# Mutating a nanobody against pyridoxamine 5'-phosphate oxidase

The target was pyridoxamine 5'-phosphate oxidase from Novispirillum itersonii.

Target sequence: MSDLPAIRPPILPLSDAVLSFIASCGSIRLASRTAAFRPIAARGLSVVVADRSSGLLRVCVSTPGCRPLLEAVQDSGTLAVALSQPLTHRSLQIKGRDAVLTGIQPEDRDQIDRLRRIMALDLRELGYDTSLTDSFWKAAEDPLTGITFTAAALFDQTPGPAAGSAIDGRTGPSLP

Starting nanobody, numbered sequentially along the chain: EVQLVESGGGLVQAGGSLRLSCVASGIILSEYSMAWYRQPPGNERDWVATIFRSGTFYADSVKGRFTVSRDNAKNTLYLQMNSLEPEDTATYYCWDFSKGIWGQGTLVTVSS

Predicted starting complex, target first:
Amino acid sequence: MSDLPAIRPPILPLSDAVLSFIASCGSIRLASRTAAFRPIAARGLSVVVADRSSGLLRVCVSTPGCRPLLEAVQDSGTLAVALSQPLTHRSLQIKGRDAVLTGIQPEDRDQIDRLRRIMALDLRELGYDTSLTDSFWKAAEDPLTGITFTAAALFDQTPGPAAGSAIDGRTGPSLP
Amino acid sequence: EVQLVESGGGLVQAGGSLRLSCVASGIILSEYSMAWYRQPPGNERDWVATIFRSGTFYADSVKGRFTVSRDNAKNTLYLQMNSLEPEDTATYYCWDFSKGIWGQGTLVTVSS
């Protein structure tokens, strides 16, 4: 086996339905770890498809607000992304591999703007003041960094009997 | 004591090519995520390309025209720029995501 090429896990294909779900999630939580296995968590501003054919996604974060996470990603190349829709509680975890720090592009900012609108609508539907998240969205005015990664596995995180189950990327997470 | 020094900028006609270099000291480039950024006159710095290990990533505006690479023996990062356009006119900087270090930059002017 040592004389054979390394086997790389296959790219996880993501259907249009899963990508549409990812693009609709206003709650983005990120986790990584240092090489010493110390966990680091942060909030993300957006997720976009960086390259569909190669299975690449990109999250966008505040550079100064997320420095410990960015250092952990560079140290370990690991990233987990927890996504949820506040209104429905539908939730998905993406386990990423080969995470790399990149810059951002105009589509990252466009997605931040879209998610801000989605969050405001969700908050209004739930009866909250839509200004509740204003301080969070001010992070989009910071210098921003992209974390580009390969989606390696998906897990349903919607509360219910299927929570924690692996899913194959063709259908989205469970309905509540 | 990390230092990044860019060179290779100059005046070039549209459609031409140019290769930029970034020589590093105080770090081993192959161990870190390294990037090229550019600052057009009167504008903010924009990301151009990243290289980490064997992976390369490009801004959409330069994809297919620019290639980032490195020479580990010379601890040098390169940016090969082909099919240059006037919109590529900028000061080009190399950037180290780990240390947060900029070089001094090298000016590229693309004339039409």

All structures and binding effects here were model predictions, and experiments might show otherwise.

## CDR2 and the target's V100–Q105 stretch

The first design carried G55→I, and its predicted affinity rose above that of the starting nanobody. Glycine, lacking a side chain, had made no lasting contact, whereas isoleucine rested against V100 on a target strand. This hydrophobic pairing probably explained the gain. The design became the reference, the best so far and the basis for further mutations.

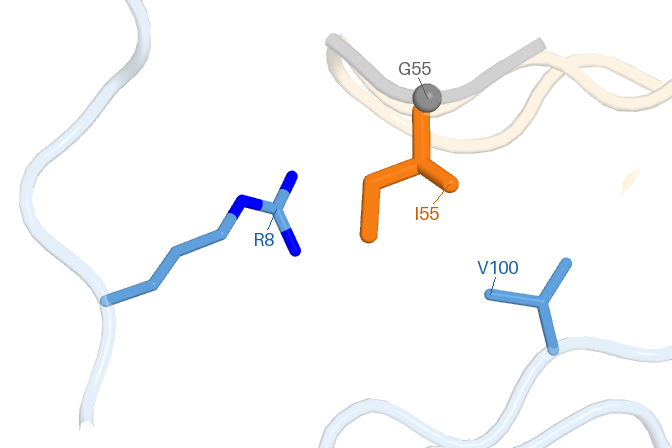
G55→I with target R8 and V100, showing the old side chain in gray, the new in orange and target residues in blue. These views use one predicted model apiece and draw its polar contacts as dashes; the description keeps to bonds found in a majority of the models.

With A59→S, modelled binding appeared unaffected. Alanine had only grazed Q105 in a target loop, and serine sat more fully against it, to no evident benefit. The reference kept A59.

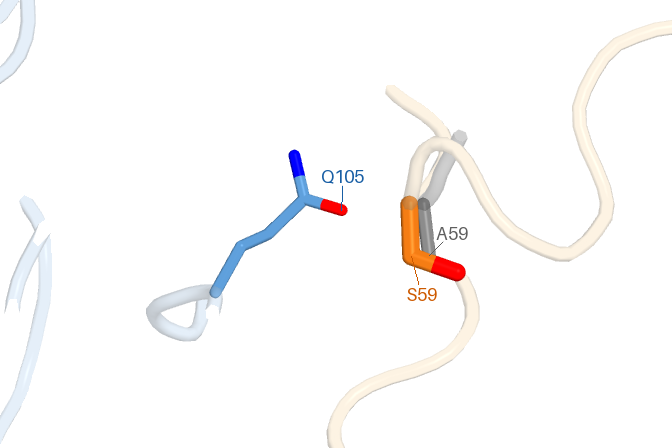
A59→S with target Q105.

The F57→H design showed far better predicted binding. Both rings lay against target L56, V100, T102 and T148, but the smaller, more polar histidine may have suited the two threonines better. Nearby, binder T50 gained a hydrogen bond to the backbone of target L101, and binder I55 reached target D98, so the benefit may have been partly indirect. H57 was carried forward.

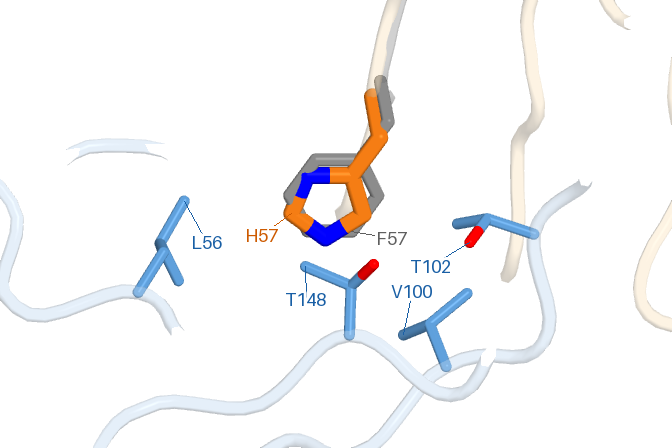
F57→H with target L56, V100, T102 and T148.

## Around target Q74 and D98

The design combining Y32→Q and S33→N in CDR1 was predicted to perform better than the reference. Y32 had brushed Q74 on a target helix, while Q32 made no stable contact. N33 kept serine's packing against Q74 and its hydrogen bond to the target L101 backbone, but traded a backbone hydrogen bond to Q74 for packing against L101.

Binder F52 also gained contact with Q74 and binder S98 a hydrogen bond to it, while H57 left target V100. Neither mutation could be credited alone, and both entered the reference.

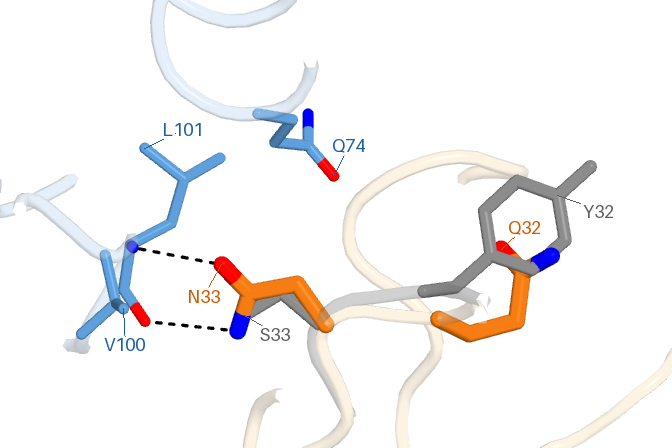
Y32→Q and S33→N with target Q74, V100 and L101.

Applied together, I55→K and S98→N were predicted to be strongly detrimental. Lysine still touched target D98 but formed no salt bridge and gave up target V100, plausibly a poor partner for a charged side chain. In CDR3, N98 kept a hydrogen bond to target Q74 but lost the backbone one. Binder N33's packing and T50's hydrogen bond at target L101 also disappeared, as did F52's contact with Q74. Both mutations were dropped.

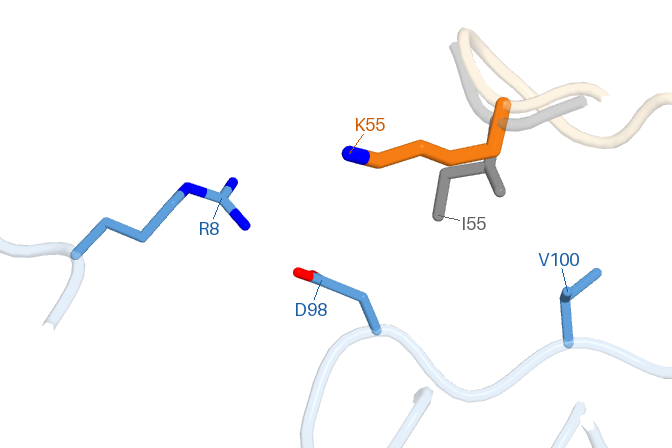
I55→K with target R8, D98 and V100.

As far as predicted binding went, S98→L was neutral. Leucine exchanged serine's hydrogen bonds to target Q74 for a backbone hydrogen bond to target R67 and packing against L70, E71, Q74 and L101. Binder N33 added a backbone hydrogen bond to Q74. Gains and losses may have cancelled, and S98 stayed.

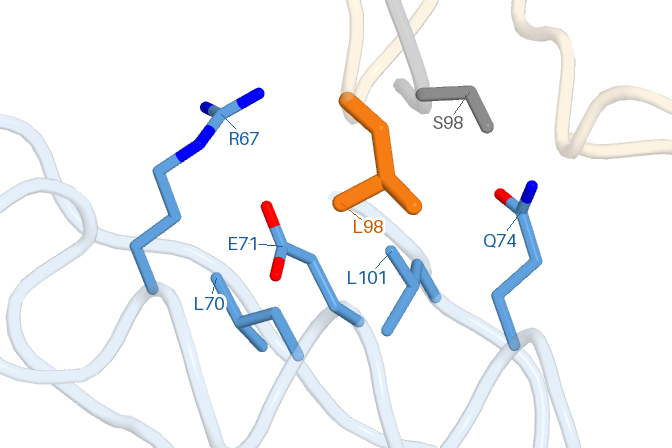
S98→L with target R67, L70, E71, Q74 and L101.

With N33→T and S98→R, computed affinity stayed about level with the reference. Arginine formed a salt bridge with target D75 and lay against Q74, keeping the backbone hydrogen bond. The shorter threonine, however, lost asparagine's bond to target L101 and only skimmed Q74, V100 and L101. One change may have offset the other, and neither was kept.

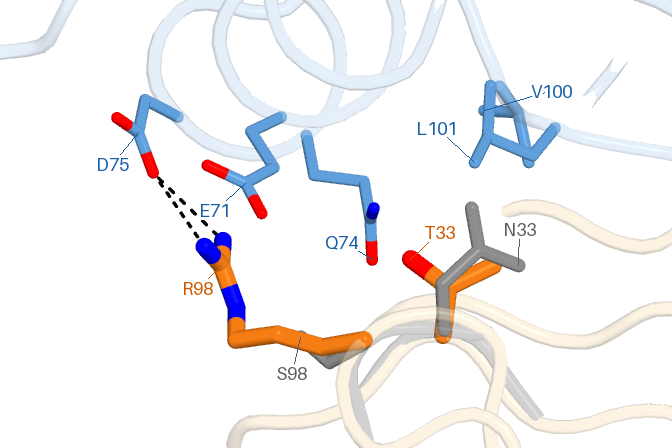
N33→T and S98→R with target E71, Q74, D75, V100 and L101.

In the presence of S98→H, predicted binding appeared unaffected. Histidine, also polar, preserved the hydrogen bonds to target Q74 and added packing there, while binder F97 lost touch with target T145. The reference stood.

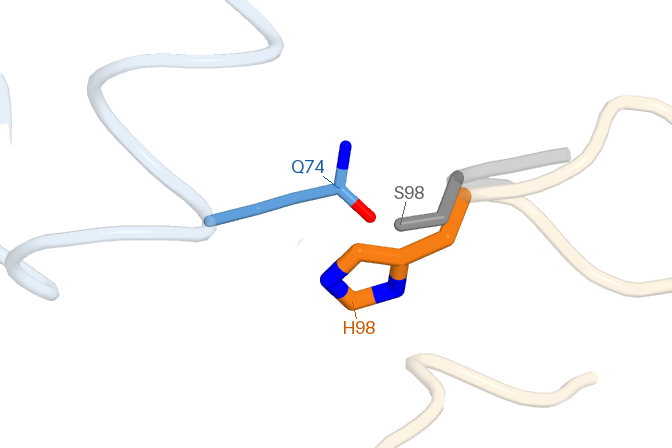
S98→H with target Q74.

The S98→I design showed essentially unchanged modelled binding. Like leucine, isoleucine gave up serine's hydrogen bonds, bonded through its backbone to target R67 and covered L70, E71, Q74 and L101. Binder N33 again bonded to Q74. Broader contact with this patch brought no clear advantage, and the mutation was set aside.

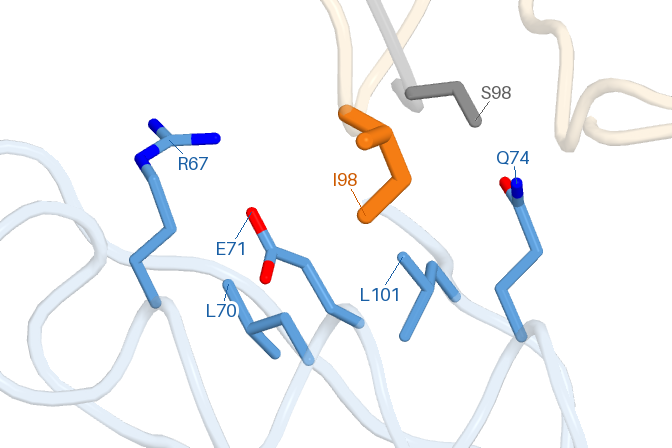
S98→I with target R67, L70, E71, Q74 and L101.

## The target's V100–T102 strand and its flanks

The design with F52→P and I55→L was predicted to perform far worse than the reference. F52 had spanned target Q74 and V100, and I55 had covered D98 and V100, but this design could not be placed reliably on the target. Proline removed an aromatic ring and may have distorted CDR2, although its effect could not be separated from leucine's. Both were discarded.

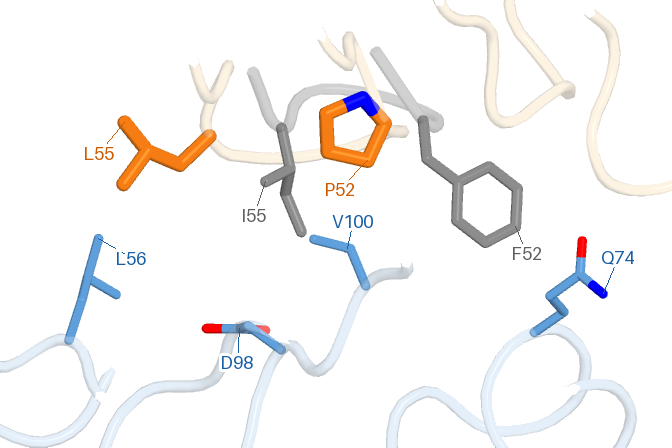
F52→P and I55→L with target L56, Q74, D98 and V100.

Applied to this binder, A59→E was predicted to be neutral. Glutamate made fuller contact with target Q105 than alanine had, but as with serine, that seemed to matter little. A59 remained.

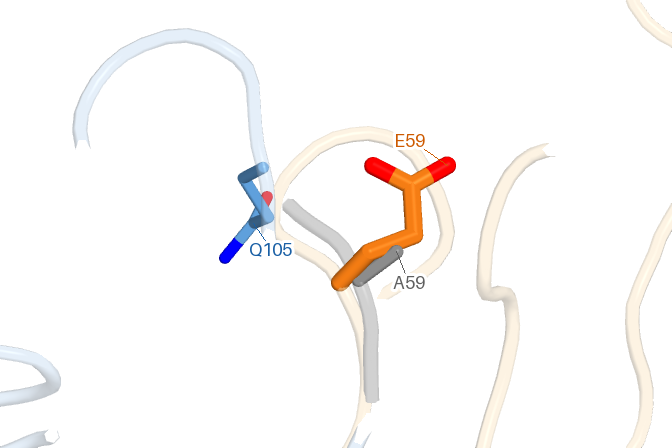
A59→E with target Q105.

For computed binding, S98→N alone was neutral and was not adopted. Asparagine kept a hydrogen bond to target Q74 without serine's backbone bond, and binder F97 lost target T145. This suggested that the earlier large loss with I55→K and S98→N came from the lysine, alone or in combination.

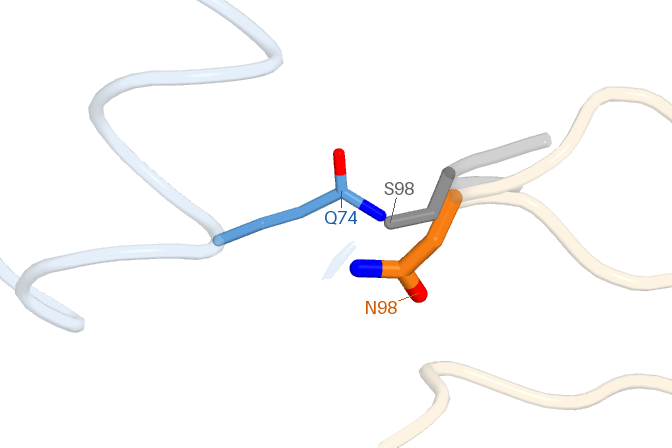
S98→N with target Q74.

With T50→D and A59→D, predicted affinity sank far below the reference. T50 had leaned on target T102 and hydrogen-bonded to the L101 backbone, while A59 had grazed Q105. No trustworthy arrangement of the new complex emerged. Burying a charge against the strand at position 50 seemed the likelier cause, since position 59 had tolerated glutamate, but neither aspartate was tested alone. Neither was kept.

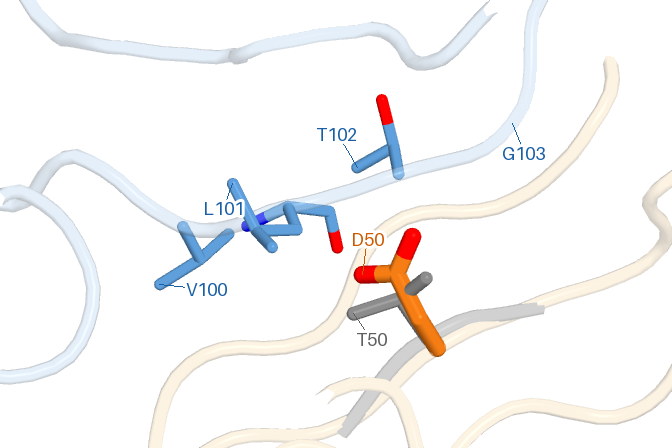
T50→D, laid onto the earlier design's pose, with target V100, L101, T102 and G103.

In the presence of I55→V and H57→V, modelled binding appeared unaffected. V55 still met target D98 and V100, and V57 retained target T102 and T148 but not L56. Binder T50 reached target V100, binder R53 hydrogen-bonded to the target D75 backbone, and binder K63 formed a salt bridge with target D51, while F97 lost target T145. The new contacts may have compensated for the smaller side chains. The reference was retained.

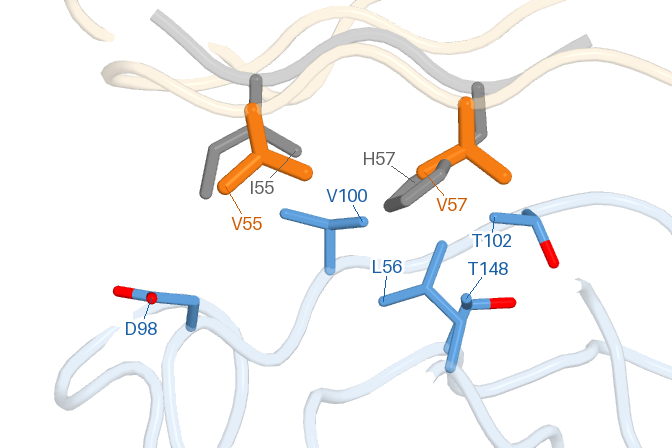
I55→V and H57→V with target L56, D98, V100, T102 and T148.

The N33→F design showed far poorer predicted binding and was rejected. Asparagine had fitted against target Q74 and L101, bonding to the latter's backbone. Phenylalanine's ring could not make that bond and was probably too bulky, though the modelled complex was too uncertain to confirm this.

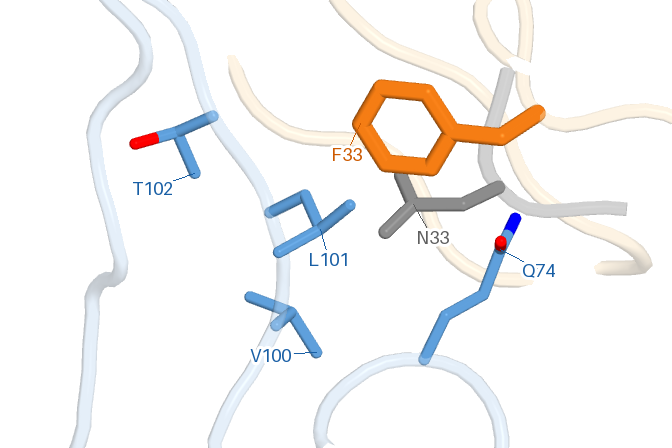
N33→F with target Q74, V100, L101 and T102.

The design pairing N33→S with F97→L performed far worse than the reference in the predictions. Serine made only a backbone hydrogen bond to target Q74, losing asparagine's hold on L101. Leucine kept phenylalanine's contacts with target L101 and T102 but not T145, and binder H57 regained target V100. Neutral designs had also lost T145, so that alone could not explain the drop. The mutations' shares remained unresolved, and both were dropped.

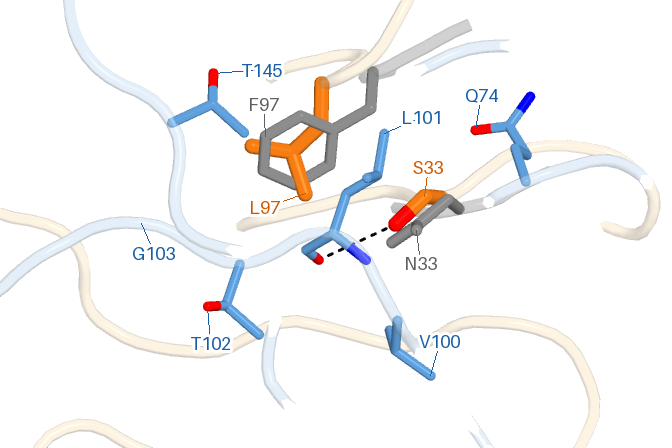
N33→S and F97→L with target Q74, V100, L101, T102, G103 and T145.

I55→M was predicted to be neutral for binding. Methionine, another hydrophobic side chain, covered target D98 and V100 as isoleucine had, and the reference kept I55.

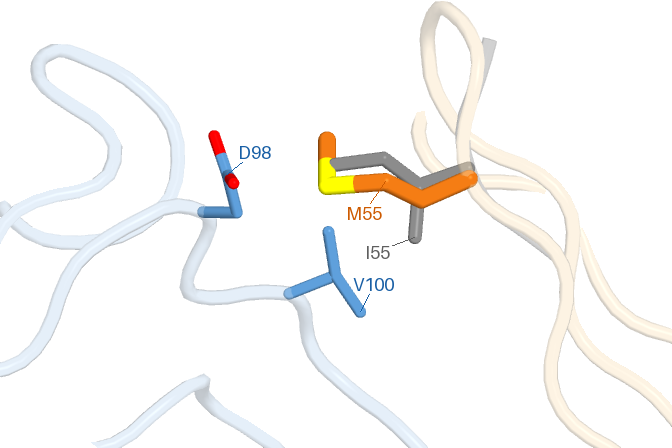
I55→M with target D98 and V100.

## The whole interface

The best design overall carried Y32→Q, S33→N, G55→I and F57→H. It had a confidently modelled interface and was predicted to bind far better than the starting nanobody.

Final sequence: EVQLVESGGGLVQAGGSLRLSCVASGIILSEQNMAWYRQPPGNERDWVATIFRSITHYADSVKGRFTVSRDNAKNTLYLQMNSLEPEDTATYYCWDFSKGIWGQGTLVTVSS

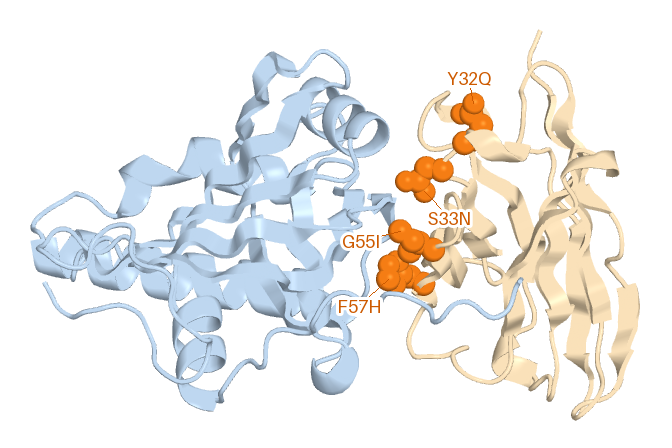
The final complex, with the target in pale blue, the binder in pale orange and the mutated side chains as orange spheres.

The predictions favored a binder that covered the target's V100–T102 strand and neighboring Q74. That meant a hydrophobic side chain at binder position 55, and histidine over phenylalanine at 57, although valines at both positions did about as well. Compact polar side chains, N33 (introduced with Q32) and T50, supplied hydrogen bonds to the target L101 backbone, while F52 and F97 provided aromatic packing. Framework W47 and D60 contacted target Q105 but were never varied.

Binder positions 59 and 98 accepted varied side chains without predicted gain. The predictions argued against a bulky ring at 33 and probably lysine at 55. On the weaker evidence of paired mutations, they also disfavored aspartate at 50, proline at 52, and shrinking the side chains at 33 and 97 together.